# Reshaping a minibinder against Ribonuclease 3

The surface this binder covers on Ribonuclease 3 is mostly helical: a strip of aliphatic and aromatic side chains, bordered by charged residues and polar loops. The binder, 73 residues long, lays its first and third helices along the strip, and its own loops reach toward one end.

Target sequence: MKEEEKLTEFQKLIDYKFNNEALLAQALYTAKYGNFNNQRKHCKEFSTIGDIVLKLILALKEYDDGIRTPEGITVSKQMLESNETFKKIALTEFSLDKYVTSMNDEDLVESIILADIFEAIAGAMFLDSNRDYLTVQEKIVNKFYDKYKSEFYK

Starting binder: MEELSEEDLIFLAELYAELQEFLSKPLSEEEFEESMKKLKDAYPQSKNPNMKKLIKEVKKTIEELQEQRKKEQ

Folding the sequences together gives this model.
Amino acid sequence: MKEEEKLTEFQKLIDYKFNNEALLAQALYTAKYGNFNNQRKHCKEFSTIGDIVLKLILALKEYDDGIRTPEGITVSKQMLESNETFKKIALTEFSLDKYVTSMNDEDLVESIILADIFEAIAGAMFLDSNRDYLTVQEKIVNKFYDKYKSEFYK
Amino acid sequence: MEELSEEDLIFLAELYAELQEFLSKPLSEEEFEESMKKLKDAYPQSKNPNMKKLIKEVKKTIEELQEQRKKEQ
Repeated sequence: MKEEEKLTEFQKLIDYKFNNEALLAQALYTAKYGNFNNQRKHCKEFSTIGDIVLKLILALKEYDDGIRTPEGITVSKQMLESNETFKKIALTEFSLDKYVTSMNDEDLVESIILADIFEAIAGAMFLDSNRDYLTVQEKIVNKFYDKYKSEFYK
Repeated sequence: MEELSEEDLIFLAELYAELQEFLSKPLSEEEFEESMKKLKDAYPQSKNPNMKKLIKEVKKTIEELQEQRKKEQ
């Protein structure tokens, strides 16, 4: 699938049209691909901010759901906010392995690369929306939260 | 096009740290007052209305949690 088609299809999948599609394209580049092919611009520029934004939104949503005990917060940190859970969400809810731009020798499934890309998409959307955490909540977090909440918190 | 800034990262990391501290354990009145001051100082410095909205929501959550804990004492 061509990059333009990947971007168009992914934006439909998440129901969000980027104001600057270059941010989405960059969020979908692995570090290895970006270092060799995109002037060192890749997902890692967005993944740190995206990780923090996702965790802030999750903490606020969990508080609103009544998850306010040390036990509930421990479950959130260990299970819902982990890189392994973000990787699983990336694969099962967002099909990210279909849209990532990587080098031929990269194994997306057996590494944490898809967790980094997932975080990077959240970070890119946060920046593209002019730092609107509610947009990231609506378009990303709300797509997986209820399923994973019911799985971990019962 | 807005560029990613180190100030955004530091700001978000500080918000997250304050929120997590309150969610994970009870805080003294001194610790609460100190956190409210940090959040107040951060709030006036932001000119972005969406960032102000996030700061306000974090502050509201911490205030509600502190009030709930007072009632349980």

All structures and binding outcomes here are computational predictions, and none has been measured. Each variant is built on the best design so far, called the parent sequence, and compared with it. Replacements are always in the binder.

## 1. p.Leu19Tyr and p.Leu54Val

Leu19, on the binder's first helix, rests against target Ala59 and Leu60, while Leu54, on the third, meets target Tyr133. In terms of predicted binding, replacing them with tyrosine and valine is a large step backward.

No reliable pose emerges, so there are no new contacts to inspect. Tyrosine may be too bulky opposite Ala59, or the shorter valine, a poorer helix former, may leave a gap. The parent stays.

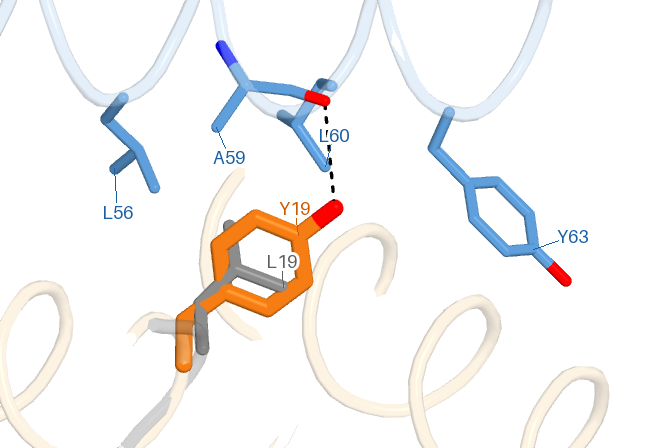
The p.Leu19Tyr site, with the old side chain in gray, the new one in orange, and target Leu56, Ala59, Leu60 and Tyr63 in blue. Only one of the repeated predictions is pictured each time, with dashes for its possible hydrogen bonds; the description keeps to bonds found in a majority of the models.

## 2. p.Asn50Glu and p.Thr61Asn

Both replacements fall on the third helix. Asn50 hydrogen-bonds to the backbone of target Asn130 and lies against Arg131 and Asp132 in the same loop; Thr61 touches target Leu60 and Tyr63. Versus the parent sequence, this variant is predicted to bind far worse.

It cannot be placed on the target with confidence and is dropped. Glutamate lacks asparagine's hydrogen-bond donor and would bring negative charge near Asp132, while asparagine at 61 offers less nonpolar surface. Either could be responsible.

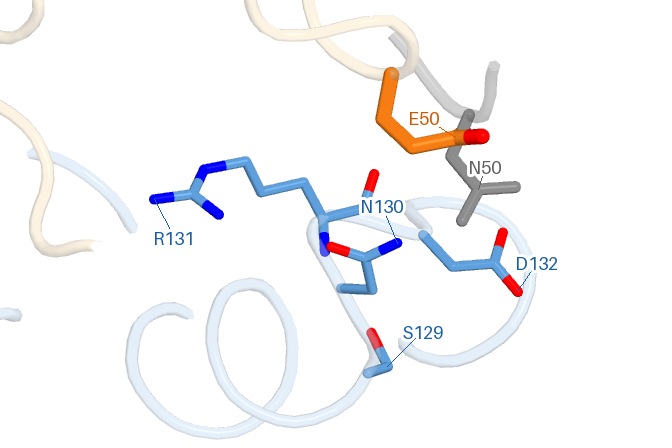
The p.Asn50Glu site beside target Ser129, Asn130, Arg131 and Asp132.

## 3. p.Tyr16Gln and p.Glu57His

Tyr16, on the first helix, lies over target Lys55 and Leu56. Glu57, on the third, touches target Leu60 and sits close to the like charge of target Asp64. The modelled grip of this variant on the target tightens.

Gln16 contacts target Ile52 and Leu56. His57 nestles against target Leu60 and Tyr133 and hydrogen-bonds to both Asp64 and Tyr133. Elsewhere, binder Val58 reaches target Leu60, and binder Leu23 gains contact with target Pro70 and a backbone hydrogen bond to target Thr74. Exchanging repulsion for hydrogen bonds is a plausible explanation, though Gln16 may contribute too. Both replacements are carried forward.

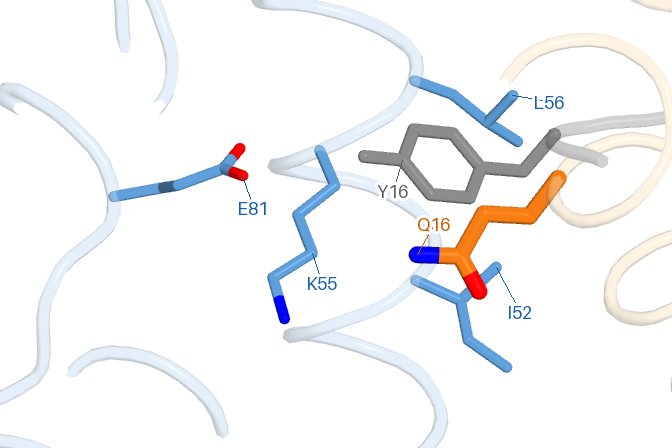
The p.Tyr16Gln site with target Ile52, Lys55, Leu56 and Glu81.

## 4. p.Glu3Lys and p.Gln68Asn

Glu3, in the binder's N-terminal loop, hydrogen-bonds through its backbone to target Arg131. Gln68, late in the third helix, only grazes target Arg68. The replacements yield a binder expected to hold about as firmly as the parent.

Lys3 has no lasting contact, and Asn68 brushes target Tyr63 and Arg68. The backbone bond at position 3 therefore seems dispensable. Neither replacement is kept.

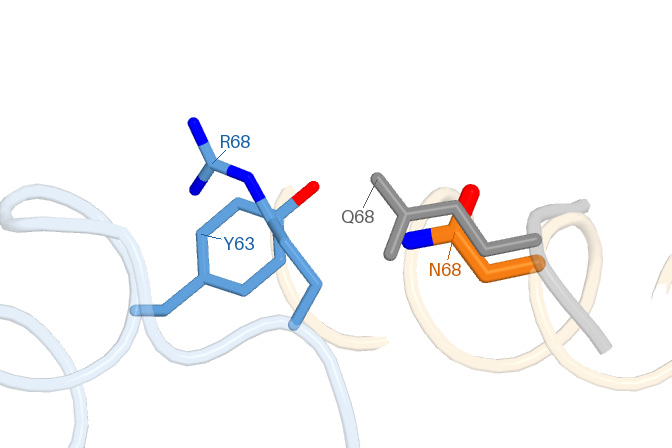
The p.Gln68Asn site with target Tyr63 and Arg68.

## 5. p.Leu12Ala and p.Gln16Glu

These positions are a turn apart on the first helix, Leu12 against target Phe126 and Gln16 against target Ile52 and Leu56. If the binder takes both replacements, it is predicted to bind about as strongly as before.

Ala12 only skims the surface, while Glu16 touches target Ile52, Lys55 and Leu56. Binder Glu2 gains a salt bridge to target Arg131, and binder His57 loses its packing against target Tyr133. Gains and losses may cancel, and the parent stays.

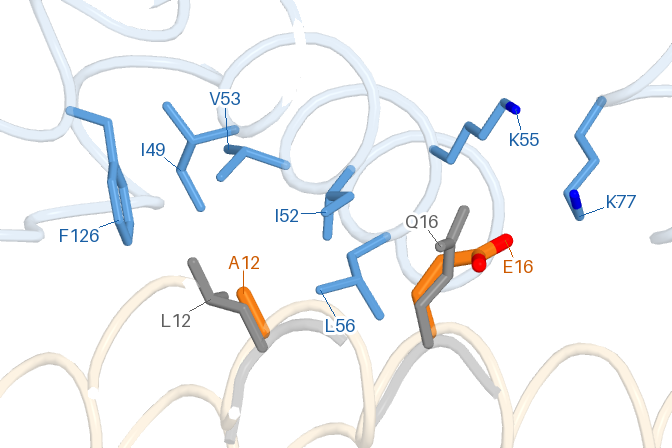
The p.Gln16Glu and p.Leu12Ala sites with target residues including Ile49, Ile52, Lys55, Leu56 and Phe126.

## 6. p.Leu4Glu and p.Arg69Lys

Leu4, in the N-terminal loop, sits among target Ile49, Leu127 and Arg131; Arg69, near the binder's other end, leans on target Pro70. Following these replacements, the target is expected to be bound about as well as by the parent, which is retained.

Glu4 and Lys69 make only glancing contacts. Binder Glu3 loses its backbone bond to target Arg131, while binder Leu9 picks up target Thr48. Despite its hydrophobic surroundings, Leu4 does not appear to be an essential anchor.

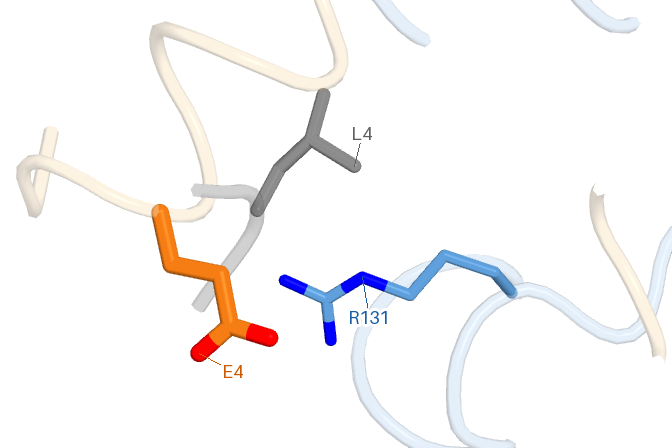
The p.Leu4Glu site near target Arg131, with the old binder superposed on the new pose.

## 7. p.Leu4Ile and p.Ser5His

Leu4 starts with those same contacts, and its neighbour Ser5 scarcely reaches target Arg131. In terms of computed binding, this pair is neither a gain nor a loss.

Ile4 only brushes Arg131, but His5 takes over target Ile49 and Leu127, also touching target Glu45 and hydrogen-bonding to its backbone. Contacts shift elsewhere, including loss of the backbone bonds from binder Glu3 and Leu23. The loop seems to trade one arrangement for an equivalent one, and the parent stays.

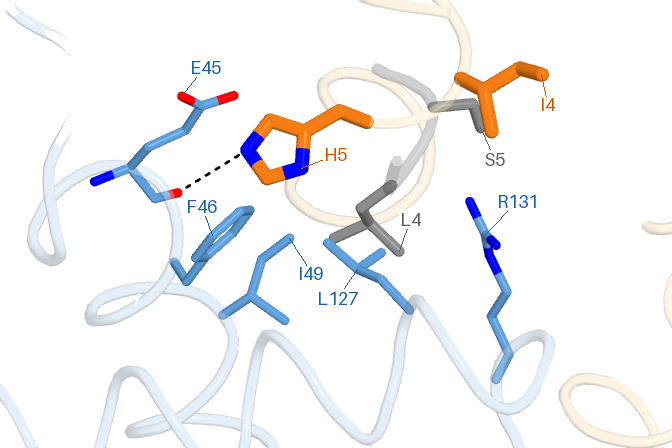
The p.Leu4Ile and p.Ser5His sites with target Glu45, Ile49, Leu127 and Arg131, the old binder overlaid on the new pose.

## 8. p.Leu65Ile and p.Gln68Glu

Leu65, on the third helix, is surrounded by target Tyr63, Arg68, Thr69, Pro70 and Ile73, while binder Gln68 sits at the fringe by target Arg68. Versus the parent sequence, the variant is predicted to bind about equally well.

Ile65 keeps only Tyr63 and Pro70, Glu68 forms no steady pairing with the arginine, and binder Leu23 loses its bond to target Thr74. Partial hydrophobic cover at 65 apparently suffices. The pair is set aside.

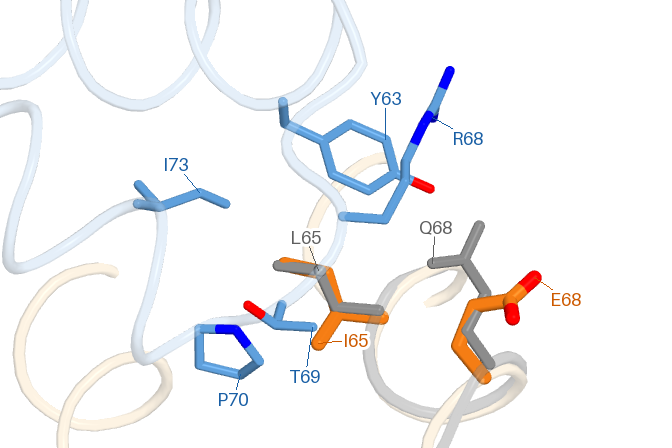
The p.Leu65Ile and p.Gln68Glu sites with target Tyr63, Arg68, Thr69, Pro70 and Ile73.

## 9. p.Glu63Lys and p.Gln68Glu

The same replacement of Gln68 now accompanies a charge reversal at Glu63, a third-helix residue with no stable target contact. The predicted grip neither tightens nor loosens.

Lys63 finds no partner, and Glu68 merely grazes target Arg68. Both charges probably remain largely in solvent. The parent is unchanged.

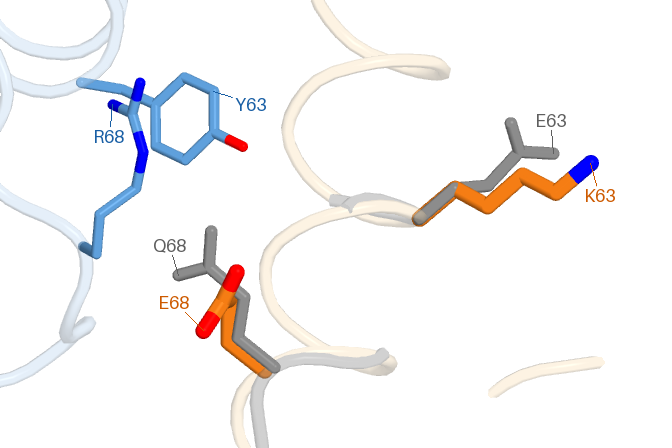
The p.Gln68Glu and p.Glu63Lys sites, shown with target Tyr63 and Arg68.

## 10. p.Glu2Tyr and p.Asp8Glu

Glu2, in the N-terminal loop, lies against the target's Asn20 and Leu23. Asp8, on the first helix, forms a salt bridge with target Arg131. These replacements yield a binder predicted to grip more firmly than the parent.

Tyr2 keeps the old contacts and extends to target Asp128, while Glu8 preserves the salt bridge. An aromatic ring plausibly covers the target's Leu23 better than a carboxylate does, although the longer acid at 8 could also help. Both enter the parent sequence.

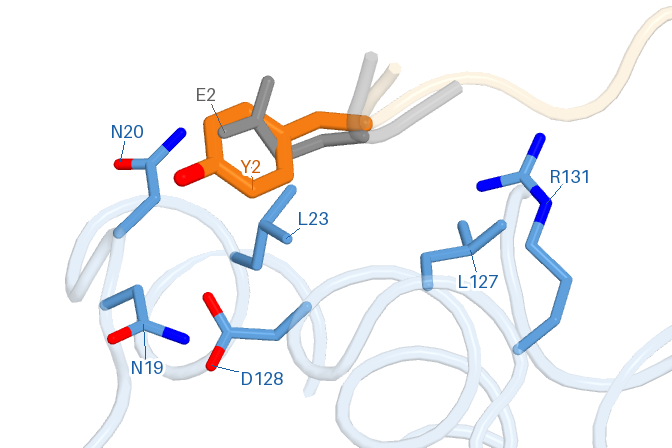
The p.Glu2Tyr site with target residues including Asn20, Leu23, Leu127 and Asp128.

## 11. p.Met1Ser and p.Leu54Phe

Met1 makes a backbone hydrogen bond to target Arg131, and Leu54 rests on target Tyr133. With serine and phenylalanine in their places, the binder is expected to bind about as strongly.

Ser1 keeps the bond, as befits a main-chain interaction. Phe54 spreads across target Leu56, Leu60, Phe126 and Tyr133, and binder Leu9 and Leu12 reach target Ile49. The contacts do not explain why this extra packing brings no gain. Neither replacement is adopted.

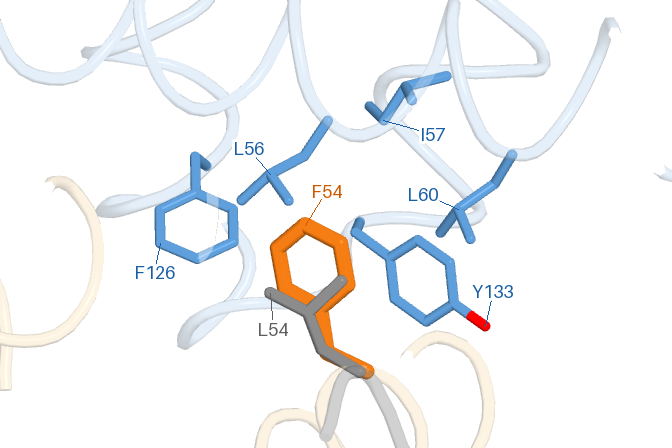
The p.Leu54Phe site with target Leu56, Ile57, Leu60, Phe126 and Tyr133.

## 12. p.Gln68Asp and p.Glu72Ala

Toward the end of the third helix, Gln68 lightly touches target Arg68 and Glu72 has no steady partner. After these replacements, the target is predicted to be held about as well as before, so the parent stays.

Asp68 remains marginal and Ala72 stays clear. Binder Leu65 slips from target Arg68 and Thr69, and binder Leu23 from target Pro70, suggesting that these rim contacts contribute little.

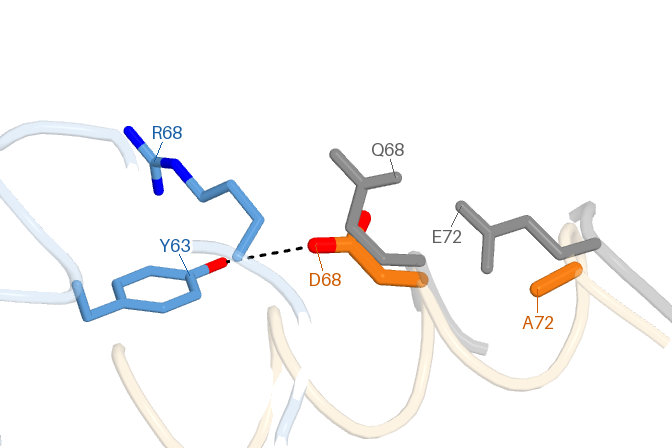
The p.Gln68Asp and p.Glu72Ala sites, shown with target Tyr63 and Arg68.

## 13. p.Leu4Met and p.Glu8Ala

Leu4 contacts target Ile49 and Leu127, and Glu8 pairs with target Arg131. For predicted binding, these replacements are neither an advance nor a setback.

Met4 adds target Phe126 and Arg131, and binder Leu12 reaches target Ile52. Ala8 gives up the salt bridge, and the backbone bonds from binder Met1 and Leu23 also go. Either the bridge is worth little or the added packing compensates. The variant is not carried forward.

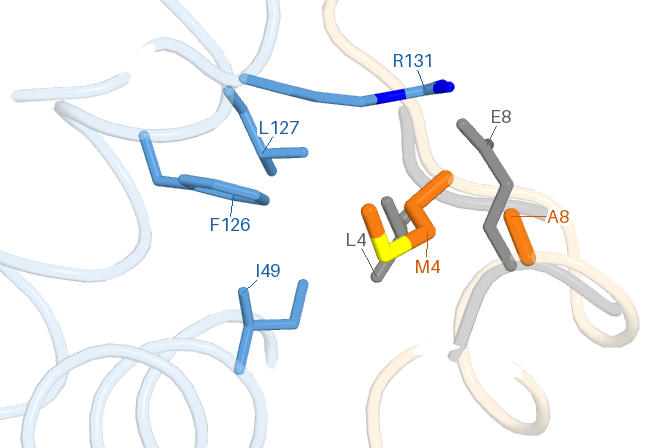
The p.Leu4Met and p.Glu8Ala sites with target Ile49, Phe126, Leu127 and Arg131.

## 14. p.Leu65Ile and p.Arg69Tyr

Leu65 lies against target Tyr63, Ile73 and the stretch from Arg68 to Pro70; binder Arg69 shares that proline. Against the parent sequence, modelled binding is about equal.

Ile65 again keeps just target Tyr63 and Pro70, and Tyr69 rests on Pro70 as arginine does. Other shifts include a new hydrogen bond from binder Gln68 to the backbone of target Arg68. This edge seems undemanding about what covers it, and the parent stands.

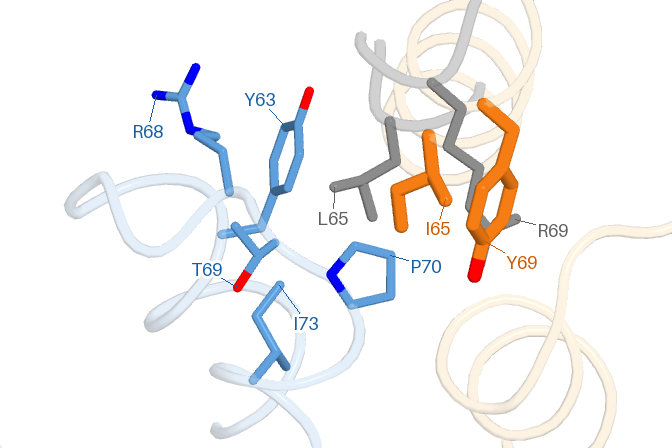
The p.Leu65Ile and p.Arg69Tyr sites with target Tyr63, Arg68, Thr69, Pro70 and Ile73.

## 15. p.Leu15Glu and p.Glu64Leu

Leu15, on the first helix, meets target Leu56. Glu64, on the third, lies against target Tyr63 and hydrogen-bonds to it. The computed grip of this variant loosens sharply.

Glu15 hardly reaches Leu56, Leu64 keeps the packing but not the hydrogen bond, and binder Asn48 loses its bond to the backbone of target Asn130. Putting a carboxylate in a hydrophobic setting is a likely cost, though the change at 64 could share the blame. Both are discarded.

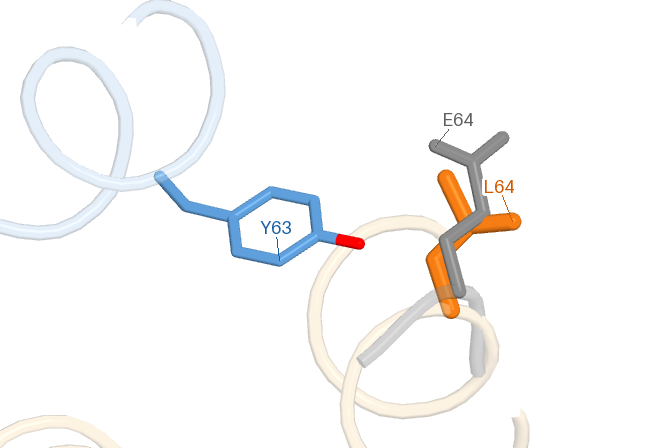
The p.Glu64Leu site beside target Tyr63.

## 16. p.Gln16Glu and p.Glu64Arg

Gln16 lies across target Ile52, Lys55 and Leu56, and Glu64 again starts hydrogen-bonded to target Tyr63. The replacements yield a binder expected to grip about as firmly as the parent, which remains in place.

Glu16 keeps the same neighbours, and Arg64 touches Tyr63 without the hydrogen bond. That bond thus looks expendable, which points toward p.Leu15Glu as the trouble in the previous variant without proving it.

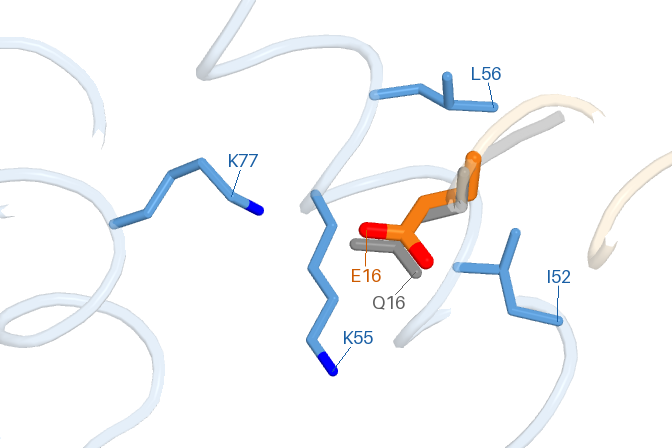
The p.Gln16Glu site with target Ile52, Lys55, Leu56 and Lys77.

## The resulting design

The best design overall is variant 10, carrying p.Glu2Tyr, p.Asp8Glu, p.Tyr16Gln and p.Glu57His. Its interface is modelled with confidence, and it is predicted to bind far better than the starting binder.

Final binder: MYELSEEELIFLAELQAELQEFLSKPLSEEEFEESMKKLKDAYPQSKNPNMKKLIKHVKKTIEELQEQRKKEQ

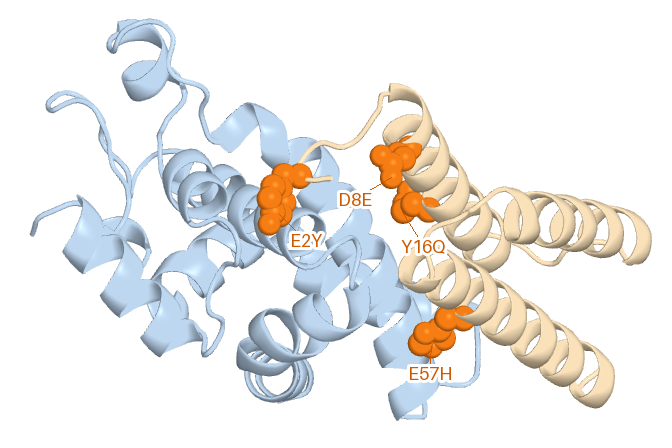
The whole final complex, with the target in pale blue, the binder in pale orange, and side chains that differ from the start as orange spheres.

## What this target wants from a binder

The predictions favor aliphatic side chains over the target's central strip of Leu56, Ala59 and Leu60, supplied here by binder Leu15, Leu19 and Val58, with leucine or phenylalanine at binder position 54 facing target Tyr133. Beside the strip, the target's Asn130 to Asp132 loop is met by the neutral amides of binder Asn48 and Asn50, which hydrogen-bond to its backbone.

The predicted gains come in pairs whose members are never separated. One puts histidine at binder position 57, bridging target Asp64 and Tyr133, together with glutamine at 16. The other puts tyrosine at binder position 2, over target Asn20, Leu23 and Asp128, together with glutamate at 8.

Binder positions 3 to 5, 63 to 65, 68, 69 and 72 accept varied replacements with little predicted effect, and extra contacts alone do not ensure a gain. The combinations to avoid are binder Tyr19 with Val54, Glu50 with Asn61, and Glu15 with Leu64. By inference, the predictions favor a snug nonpolar center, with acidic side chains kept away from target Leu56, Asp64 and Asp132.